# Improving a Nanobody Against Crp, One Variant at a Time

The target is Crp, a DNA-binding transcriptional dual regulator from Alphaproteobacteria; the sequence shown may be one domain of it.

Target sequence: MALDDDVALLERVAVLQVLGRDALRILAIGAEARRLKAGDTLFREGEDADAAYVVASGTVALKNVLHTDRAEVLAGPGAMIGETALITEVRRPATAVGRNDATLLRIPRHTFLRMLEGYPAAAEQLQALLARRLADTIAELDRVRRRLDVSDRAS

Starting nanobody: QVQLVETGGGLVQAGGSLRLSCAASGNTFFIDIMGWYRQAPGKQRELVAAINFNGLMGYADSVQGRFTISRDNAKNAVYLQMNSLTPEDTAVYFCNAEVQGARRPTDYTDYWGQGTQVTVSS

Predicted starting complex, target first:
């Protein structure tokens, strides 16, 4: 995949839209291509996370061991997996497996943080956005609590 | 305030395809989850597909492999490509947007479209 194709992919990623093309080019240069065969594991629930992934082609399935009876969560082209790993040390909340043959860009946390050193205005906006996303993850339990009538129907 | 407008419903023969579109307008800042629900006569509204801000998707088992949800964040639009339709897919389809509060990210408000009828004839 050419560098311009990688930059174009990153431009589709919603959380990265505050970055200009020059910043995205730095990410694309430091990103690592990953191929994932159908059925292969990208990462396992509970592993330390040091990177985010952007799906370039194909589909990745995410499953949590404690909730194996829930519907699959799927990531297709342009989706980002593990965005909070870009700014802080977290563990993988789910296992990621290729639903079919997929290709991804792996964005290491160190590459992301080094890019932000060059773009302080964008870094403020992006860190605030990502911190808000972390708080939202915690709040999802509260959202489930508020939607108790939906959970009864789903069982 | 967010307004959702669905388009693309109609009558189609079994085995056919339809593409639903939903555009969000108004104060669309912090739309997180968008999705499609459906309600057949005499049945409860059920989730069909949902997609979040980062493009993570979920599907009801009954539509997995036949329907594809997609999202254009620049246009605040969500789409549902429905293939291999059967009469059991007949329902009113509703667009939903879950909007995160600007000051309190734990506060969410659901917005719903008026719905669009999909009828699949045998």
């Amino acid at each position: 995949m050419a560098l311009d194709d990688d930059v174009a992919l990153l431009e589709r990623v919603a959380v990265l839209q505050v970055l200009g093309r020059d910043a995205l080019r730095i990410l694309a240069i430091g990103a690592e291509a990953r191929r994932l065969k159908a059925g292969d594991t990208l990462f396992r629930e509970g592993e330390d996370a040091d990177a985010a992934y952007v799906v370039a082609s194909g589909t990745v399935a995410l499953k949590n061991v404690l909730h194996t009876d829930r519907a699959e969560v799927l990531a297709g082209p342009g989706a980002m997996i593990g965005e909070t790993a870009l700014i802080t040390e977290v563990r993988r909340p789910a296992t990621a497996v290729g639903r079919n043959d997929a290709t991804l860009l792996r964005i290491p946390r160190h590459t992301f943080l080094r890019m932000l050193e060059g773009y302080p205005a964008a870094a403020e906006q992006l860190q605030a956005l990502l911190a808000r996303r972390l708080a939202d993850t915690i709040a999802e339990l509260d959202r489930v609590r508020r939607r108790l009538d939906v959970s009864d129907r789903a069982s | 305030q967010v307004q959702l407008v669905e388009t693309g419903g109609g009558l189609v023969q079994a085995g056919g395809s339809l593409r639903l579109s939903c555009a969000a307008s108004g104060n669309t800042f912090f739309i997180d989850i968008m999705g499609w629900y459906r309600q057949a006569p005499g049945k409860q509204r059920e989730l069909v597909a949902a997609i979040n801000f980062n493009g993570l998707m979920g599907y009801a088992d009954s539509v997995q492999g036949r329907f594809t949800i997609s999202r254009d964040n620049a246009k605040n639009a969500v789409y549902l490509q429905m293939n291999s339709l059967t009469p059991e897919d007949t329902a009113v389809y509703f667009c939903n947007a879950e909007v995160q509060g600007a000051r309190r990210p734990t506060d969410y408000t659901d917005y719903w479209g008026q719905g669009t009828q999909v009828t699949v004839s045998s």

Residues are numbered sequentially along each chain as shown. All structures here are computed models, and whether each change helps or hurts binding is likewise a computed prediction that no measurement has confirmed.

## 1. G58I/R103V

The first variant changes Gly58 in CDR2 to isoleucine and Arg103 in CDR3 to valine. With G58I/R103V installed, the binder is predicted to prove superior to the starting design, and it becomes the running best.

Gly58 has only a slight contact with the target's Glu72. Ile58 instead rests against the target's Val73, Leu141 and Arg145. A likely reason for the gain is that glycine has no side chain to offer, while isoleucine brings a nonpolar one to a partly nonpolar surface. Position 103 has no lasting contact with the target before or after, so the model gives no visible role to R103V. The two substitutions are not tested apart.

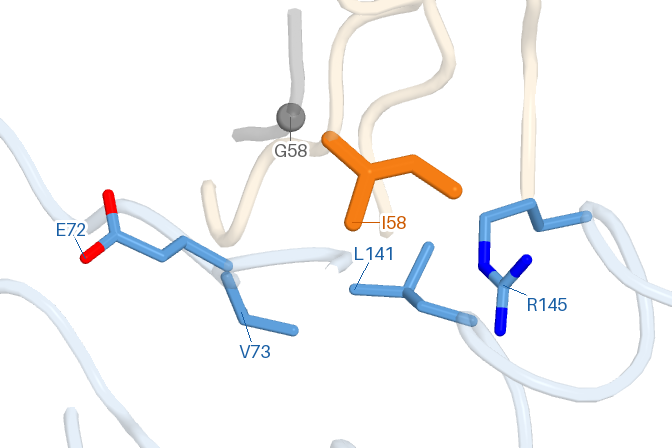
G58I, with the old side chain in gray, the new one in orange and the target's Glu72, Val73, Leu141 and Arg145 in blue. Here and below, any dashes link polar atoms that lie close in one sampled model; the text goes by what most predictions agree on, which may be fewer bonds.

## 2. F30Y/D32L/L56D/P105G

Four substitutions go onto the running best: F30Y and D32L in CDR1, L56D in CDR2 and P105G in CDR3. This variant's grip on the target is predicted to be far looser than before, so the running best is unchanged.

Before the change, Phe30 and Pro105 both lie against the target's Arg132. Asp32 forms a salt bridge with Arg133, although the target's Glu140, also negative, is close by. Leu56 sits among the target's Leu62, Val73, Ala75 and Thr137. The model cannot place the new variant reliably, so its new contacts cannot be read. One plausible cost is putting a charged aspartate where Leu56 had mostly nonpolar neighbors, but four changes arrive together and none can be singled out.

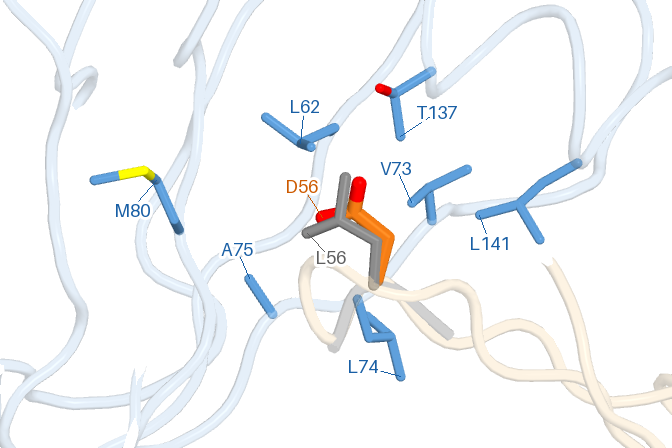
L56D laid onto the earlier design's pose, with the target's Leu62, Val73, Leu74, Ala75, Met80, Thr137 and Leu141.

## 3. M57V/P105D

Here Met57 in CDR2 becomes valine and Pro105 in CDR3 becomes aspartate. The variant's engagement with the target likely fades, and the running best stays in place.

Val57 keeps the backbone-to-backbone hydrogen bond with the target's Leu74 and still touches that residue, but it loses Met57's contact with Ala75. Asp105 no longer holds the Arg132 contact that Pro105 made. Nearby, Gly101 and Ala102 lose their backbone hydrogen bonds to Arg132, and Tyr108 loses one to Arg143. The prediction probably reflects this wider loosening of CDR3 along with the shorter side chain at 57, though the two effects cannot be separated.

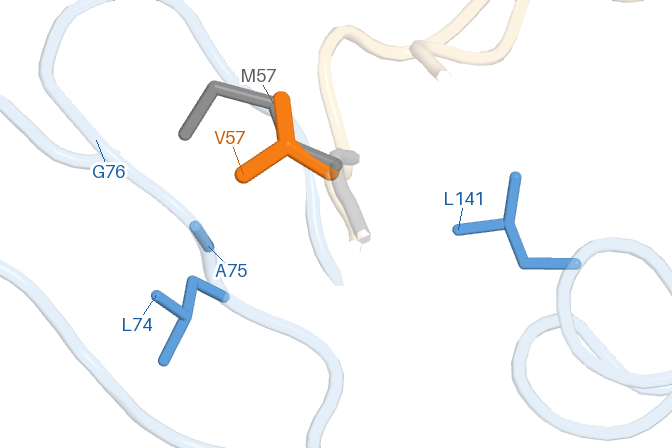
M57V, with the target's Leu74, Ala75, Gly76 and Leu141.

## 4. N52G/L56D

This variant changes two CDR2 residues, Asn52 to glycine and Leu56 to aspartate. With both installed, the binder is predicted to prove far inferior to the running best, which is kept.

Asn52 has only marginal contacts, with the target's Arg133, Thr137, Glu140 and Leu141; Gly52 retains just a trace of the last. Asp56 still lies near Val73 and Thr137 and gains Leu141, but gives up Leu62 and Ala75. Elsewhere, the binder's Asp32 gains a salt bridge with Arg143 and Phe53 gains contact with Arg133. Those gains do not rescue the prediction, perhaps because a charged group is costly to bury beside nonpolar residues.

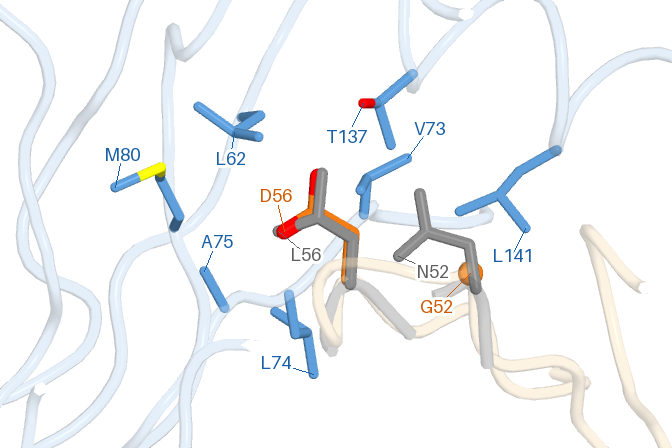
L56D and N52G, with the target's Leu62, Val73, Leu74, Ala75, Met80, Thr137 and Leu141.

## 5. F29S/F30Y/M34L/G55L

Three substitutions fall in CDR1 (F29S, F30Y and M34L) and one in CDR2 (G55L). The variant's grip on the target is predicted to be tighter than before, and it becomes the running best.

Gly55 only grazes the target's Leu74 and Ala79, whereas Leu55 settles against Gly78 and Ala79. Tyr30 keeps the contact with Arg132 that Phe30 had. Positions 29 and 34 have no lasting target contact in either version. The clearest change is therefore at 55, where a nonpolar side chain replaces none at all, but the variant does not isolate that substitution from the other three.

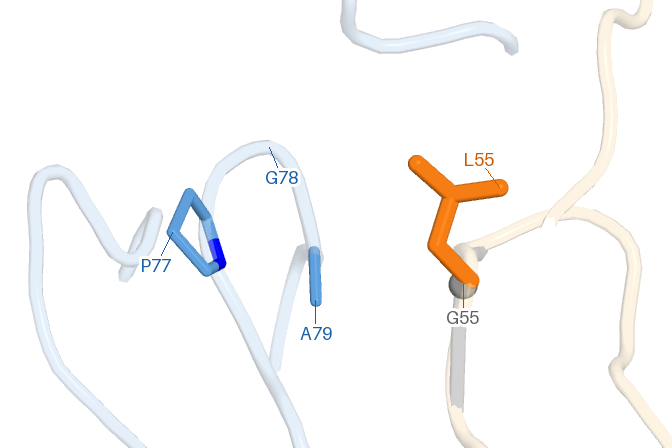
G55L, with the target's Pro77, Gly78 and Ala79.

## 6. Y30N/L34M/L55Q/I58N

Two CDR1 residues change, Tyr30 to asparagine and Leu34 to methionine, as do two in CDR2, Leu55 to glutamine and Ile58 to asparagine. Engagement with the target likely fades by a wide margin, and the running best is retained.

Asn30 trades tyrosine's broad contact with Arg132 for a hydrogen bond to it. Gln55 keeps Ala79 but loses Gly78. Ile58 had rested against the target's Ala71, Leu141 and Arg145; Asn58 touches only Val144. Position 34 stays out of contact. Further away, the binder's Tyr37 loses Leu148, Leu47 loses Arg145, and Asn54 loses its backbone hydrogen bond with Met80. Polar side chains at 55 and 58 probably suit these nonpolar contacts less well.

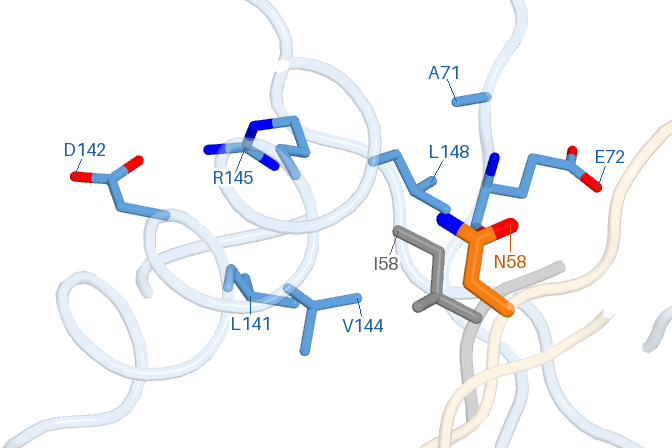
I58N, with the target's Ala71, Glu72, Leu141, Asp142, Val144, Arg145 and Leu148.

## 7. I33W/L55M/G101E/Y108K

This variant combines I33W in CDR1, L55M in CDR2, and G101E and Y108K in CDR3. With these installed, the binder is predicted to prove far inferior, and the running best does not change.

Ile33 touches the target's Val144; Trp33 turns to Glu140 instead, with a hydrogen bond as well as side-chain contact. Met55 keeps Ala79 but not Gly78. Glu101 loses the backbone hydrogen bond that Gly101 makes to Arg132. Lys108 gains a salt bridge with Asp136, yet its positive charge also lies near Arg143, which Tyr108 had contacted. Ile58 exchanges Leu141 for Val144, while Tyr37 loses Leu148 and Leu47 loses Arg145. The new polar contacts apparently do not repay these losses.

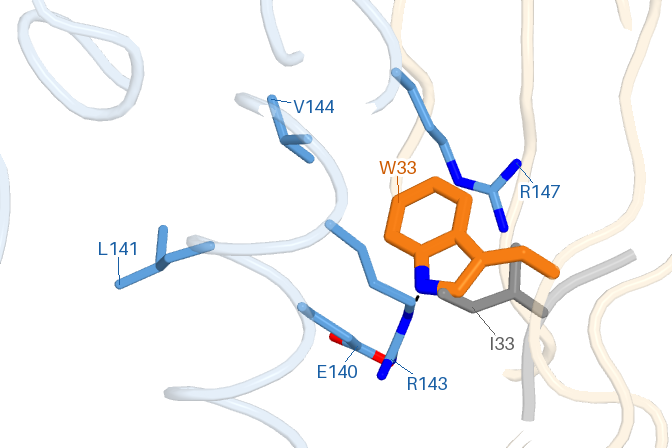
I33W, with the target's Glu140, Leu141, Arg143, Val144 and Arg147.

## 8. Y30F/N54I

Tyr30 in CDR1 becomes phenylalanine, and Asn54 in CDR2 becomes isoleucine. The variant's grip on the target is predicted to be looser than before, leaving the running best as it was.

Phe30 keeps only a faint contact with Arg132. Asn54 had made a backbone-to-backbone hydrogen bond with the target's Met80 and another hydrogen bond to Glu83. Ile54 has neither and leans on Thr137 instead. Isoleucine's side chain cannot form hydrogen bonds, which fits the loss at Glu83, and the missing backbone bond may matter too.

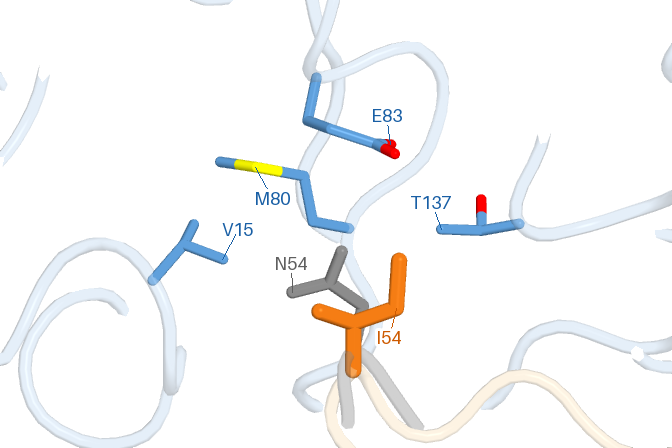
N54I, with the target's Val15, Met80, Glu83 and Thr137.

## 9. I33D/I58N

This pair replaces Ile33 in CDR1 with aspartate and Ile58 in CDR2 with asparagine. Engagement with the target likely fades, and the running best holds.

Asp33 gives up Val144 for salt bridges with the target's Arg143 and Arg147. Asn58 loses Ala71, Leu141 and Arg145, gaining Val144 and a hydrogen bond to Arg147. The whole modelled pose also shifts: Tyr37 loses its hydrogen bond to Arg147 and its contact with Leu148, and Asp32 moves from near Glu140 to near Asp136, another negative residue. New salt bridges evidently do not guarantee a better prediction, perhaps because nonpolar contact is given up to form them.

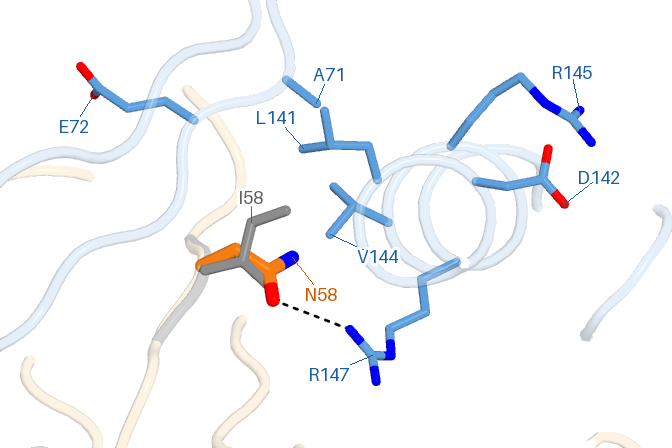
I58N, with the target's Ala71, Glu72, Leu141, Asp142, Val144, Arg145 and Arg147.

## 10. L56F/G101F

Leu56 in CDR2 and Gly101 in CDR3 both become phenylalanine. With L56F/G101F installed, the binder is predicted to prove inferior, so the running best carries on.

Phe56 keeps all of Leu56's neighbors (Leu62, Val73, Ala75 and Thr137) and adds Ala79, Met80, Ile81 and Leu134. Phe101, however, loses the backbone hydrogen bond to Arg132. Elsewhere Tyr30 loses Arg132, Asp32 loses its salt bridge with Arg133, and Phe53 loses Val15, while Ile58 gains Val144. A plausible reading is that the larger rings gain local contact at the expense of the surrounding fit.

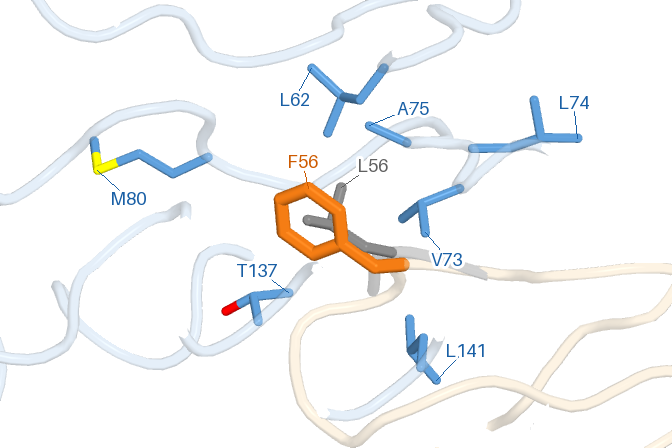
L56F, with the target's Leu62, Val73, Leu74, Ala75, Met80, Thr137 and Leu141.

## 11. N54T/A102V/Y108V/D110K

One CDR2 substitution, N54T, joins three in CDR3: A102V, Y108V and D110K. The variant's grip on the target is predicted to be about as tight as before; with no clear gain, the running best is not replaced.

Thr54 keeps the backbone hydrogen bond with Met80 but loses the one to Glu83. Val102 preserves Ala102's backbone hydrogen bond to Arg132. Val108 loses contact with Arg143, and Lys110 swaps a salt bridge with Arg147 for a positive charge near both Arg143 and Arg147. Asn96 also loses its hydrogen bond to Arg147, while Leu47 gains Val144. The contacts do not explain why these losses leave the prediction nearly level.

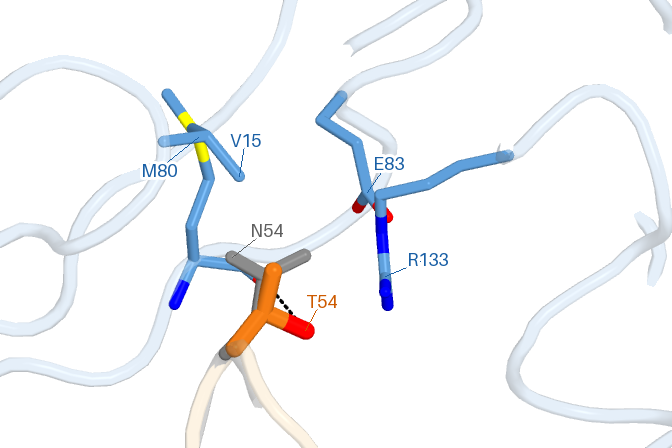
N54T, with the target's Val15, Met80, Glu83 and Arg133.

## 12. N54D/L56I

Both substitutions are in CDR2: Asn54 becomes aspartate and Leu56 becomes isoleucine. Engagement with the target likely fades strongly, and the running best remains.

Asp54 loses the hydrogen bonds to Met80 and Glu83. It gains a salt bridge with Arg133 but now places a negative charge near Glu83, which probably works against it. Ile56 keeps Thr137 and gains Leu141, yet loses Leu62, Val73 and Ala75. Even a nonpolar replacement of the same size does not reproduce leucine's contacts here, although the share of each substitution is unknown.

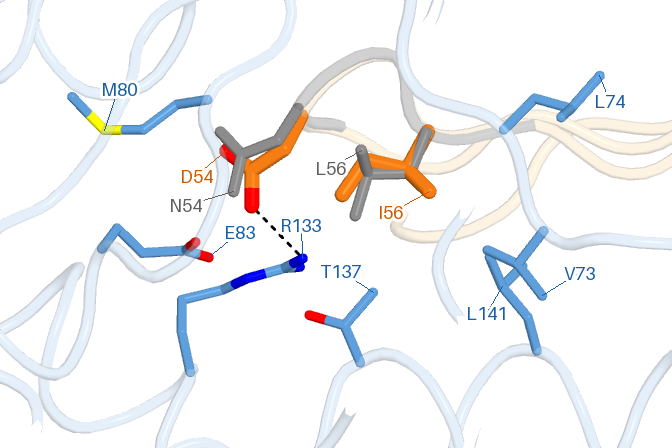
L56I and N54D, with the target's Val73, Leu74, Met80, Glu83, Arg133, Thr137 and Leu141.

## 13. I33F/I58K/P105K/Y108R

The substitutions are I33F in CDR1, I58K in CDR2, and P105K and Y108R in CDR3. With them installed, the binder is predicted to prove far inferior to the running best, which stands.

Phe33 keeps Val144 and adds Glu140 and Leu141. Lys58 retains only Arg145, a residue of like charge, and loses Ala71 and Leu141. Lys105 still touches Arg132, and its side chain hydrogen-bonds to the backbone of Ala131. Arg108 forms a salt bridge with Glu140 but lies near Arg143. Tyr37 loses both Arg147 and Leu148, and Leu47 loses Arg145. Adding three positive charges beside an arginine-rich surface is a likely source of repulsion.

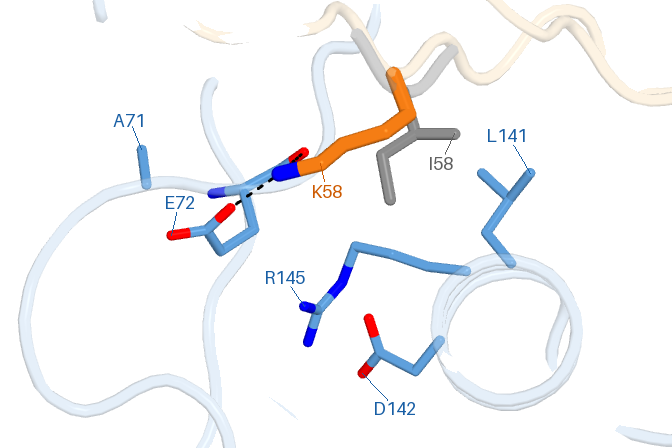
I58K, with the target's Ala71, Glu72, Leu141, Asp142 and Arg145.

## 14. A50I/G101E

Ala50 in CDR2 becomes isoleucine, and Gly101 in CDR3 becomes glutamate. The variant's grip on the target is predicted to be looser than before, and the running best is kept.

Ile50 turns Ala50's slight contacts with Leu141 and Val144 into firmer ones. Glu101, however, loses the backbone hydrogen bond to Arg132, and Ala102 loses its own to the same residue. Tyr37's hydrogen bond to Arg147 and Leu56's contact with Thr137 also disappear. The extra nonpolar contact at 50 seemingly does not offset those losses.

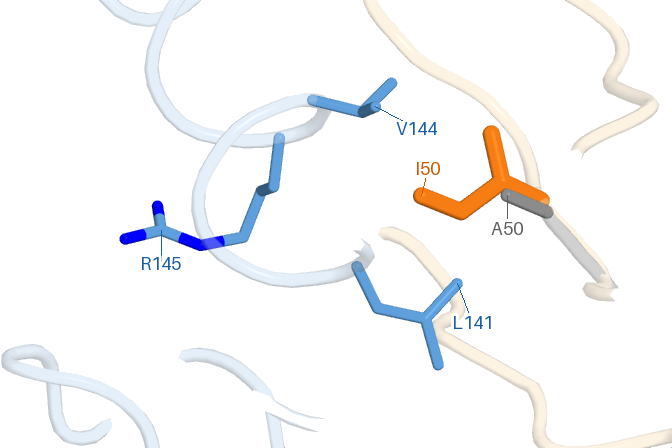
A50I, with the target's Leu141, Val144 and Arg145.

## 15. D32L/N54V/L56Y/Y108A

This variant carries D32L in CDR1, N54V and L56Y in CDR2, and Y108A in CDR3. Engagement with the target likely fades sharply, and the running best is unaffected.

Leu32 loses the salt bridge with Arg133, keeping slight contacts with Glu140 and Arg143. Val54 loses the hydrogen bonds to Met80 and Glu83 for faint contacts with Ala14, Val15, Ala79 and Thr137. Tyr56 keeps Leu56's neighbors, adds Ala79, and its side chain hydrogen-bonds to Met80's backbone. Ala108 loses Arg143. Tyr30 loses Arg132 and Phe53 loses Val15; Leu47 trades Arg145 for Leu148, and Asn52 gains a hydrogen bond to Glu140. The lost polar contacts at 32 and 54 probably contribute, since neither new side chain can replace them.

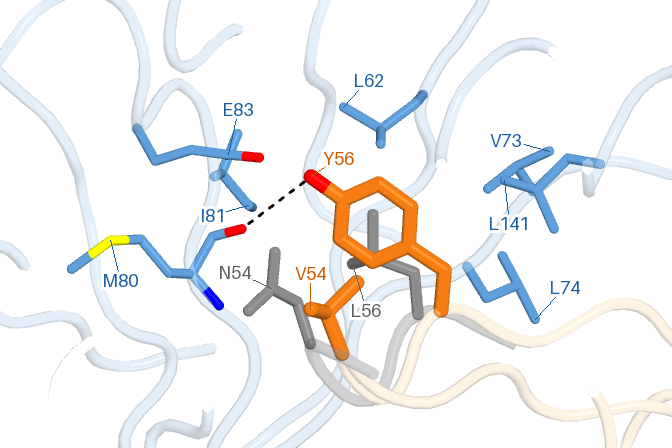
L56Y and N54V, with the target's Leu62, Val73, Leu74, Met80, Ile81, Glu83 and Leu141.

## 16. L56Y/N96D

Leu56 in CDR2 becomes tyrosine, and Asn96 in CDR3 becomes aspartate. With L56Y/N96D installed, the binder is predicted to prove far inferior, and the running best stays.

Tyr56 keeps Leu62, Val73 and Thr137, loses Ala75, and gains a side-chain hydrogen bond to Met80's backbone. Asp96 turns Asn96's hydrogen bond to Arg147 into a salt bridge. Yet Asn54 loses its hydrogen bonds to Met80 and Glu83, and Phe53 loses Val15. The larger, more polar tyrosine may disturb its CDR2 neighbors, though N96D could also contribute.

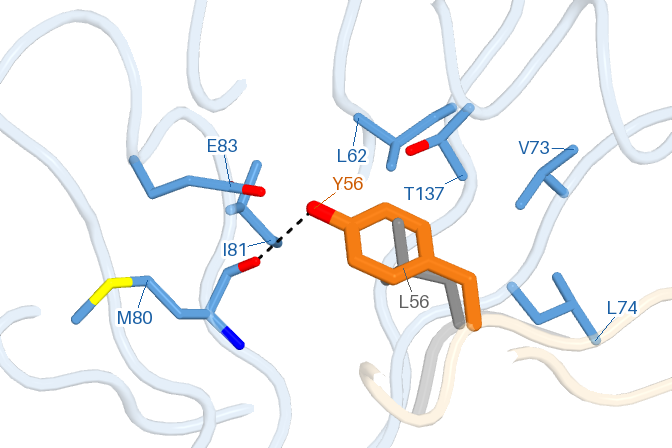
L56Y, with the target's Leu62, Val73, Leu74, Met80, Ile81, Glu83 and Thr137.

## The best design

The overall best is the variant from section 5, which combines G58I/R103V with F29S/F30Y/M34L/G55L. It is predicted to bind far better than the starting nanobody.

Best design: QVQLVETGGGLVQAGGSLRLSCAASGNTSYIDILGWYRQAPGKQRELVAAINFNLLMIYADSVQGRFTISRDNAKNAVYLQMNSLTPEDTAVYFCNAEVQGAVRPTDYTDYWGQGTQVTVSS

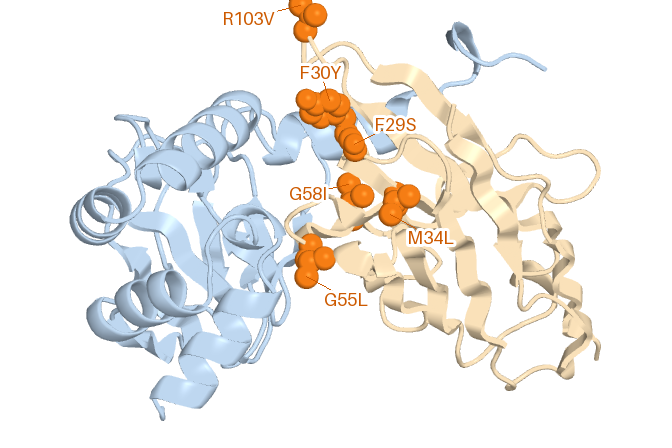
The whole modelled complex, with the target in pale blue, the binder in pale orange and the side chains that differ from the start as orange spheres.

## What this target wants from a binder

The predictions favor a nonpolar CDR2 that meets the target's Leu62, Val73, Ala75, Gly78, Ala79 and Leu141. Leucine at 55 and isoleucine at 58 both arrive in improved variants, and the polar or charged replacements tried there appear only in weaker ones. At 56, leucine is the safest choice: aspartate, isoleucine, phenylalanine and tyrosine all fall in weaker variants, even when the aromatic rings gain contacts. Each had a partner substitution, so its own cost is uncertain.

Asparagine at 54 suits the spot by hydrogen-bonding with Met80 and Glu83. Threonine, which keeps the Met80 bond, appears in a variant predicted to be about equal, whereas isoleucine, aspartate and valine lose that bond and appear in weaker ones.

Around the target's arginines, the predictions favor Tyr30 against Arg132, Asp32 paired with Arg133, and a small Gly101 whose backbone can bond to Arg132. Glu98, never varied, bridges Arg143 and Arg147. Negative charge is not a cure-all, since aspartate at 33 or 96 forms salt bridges in variants that still fare worse.

It seems wise to avoid charge at 56, lysine at 58 and bulk at 101. Added positive charge near the arginines is a risk rather than a firm rule, because D110K sits in the variant predicted to be equal. Above all, a new contact is worth having only if the surrounding ones survive it.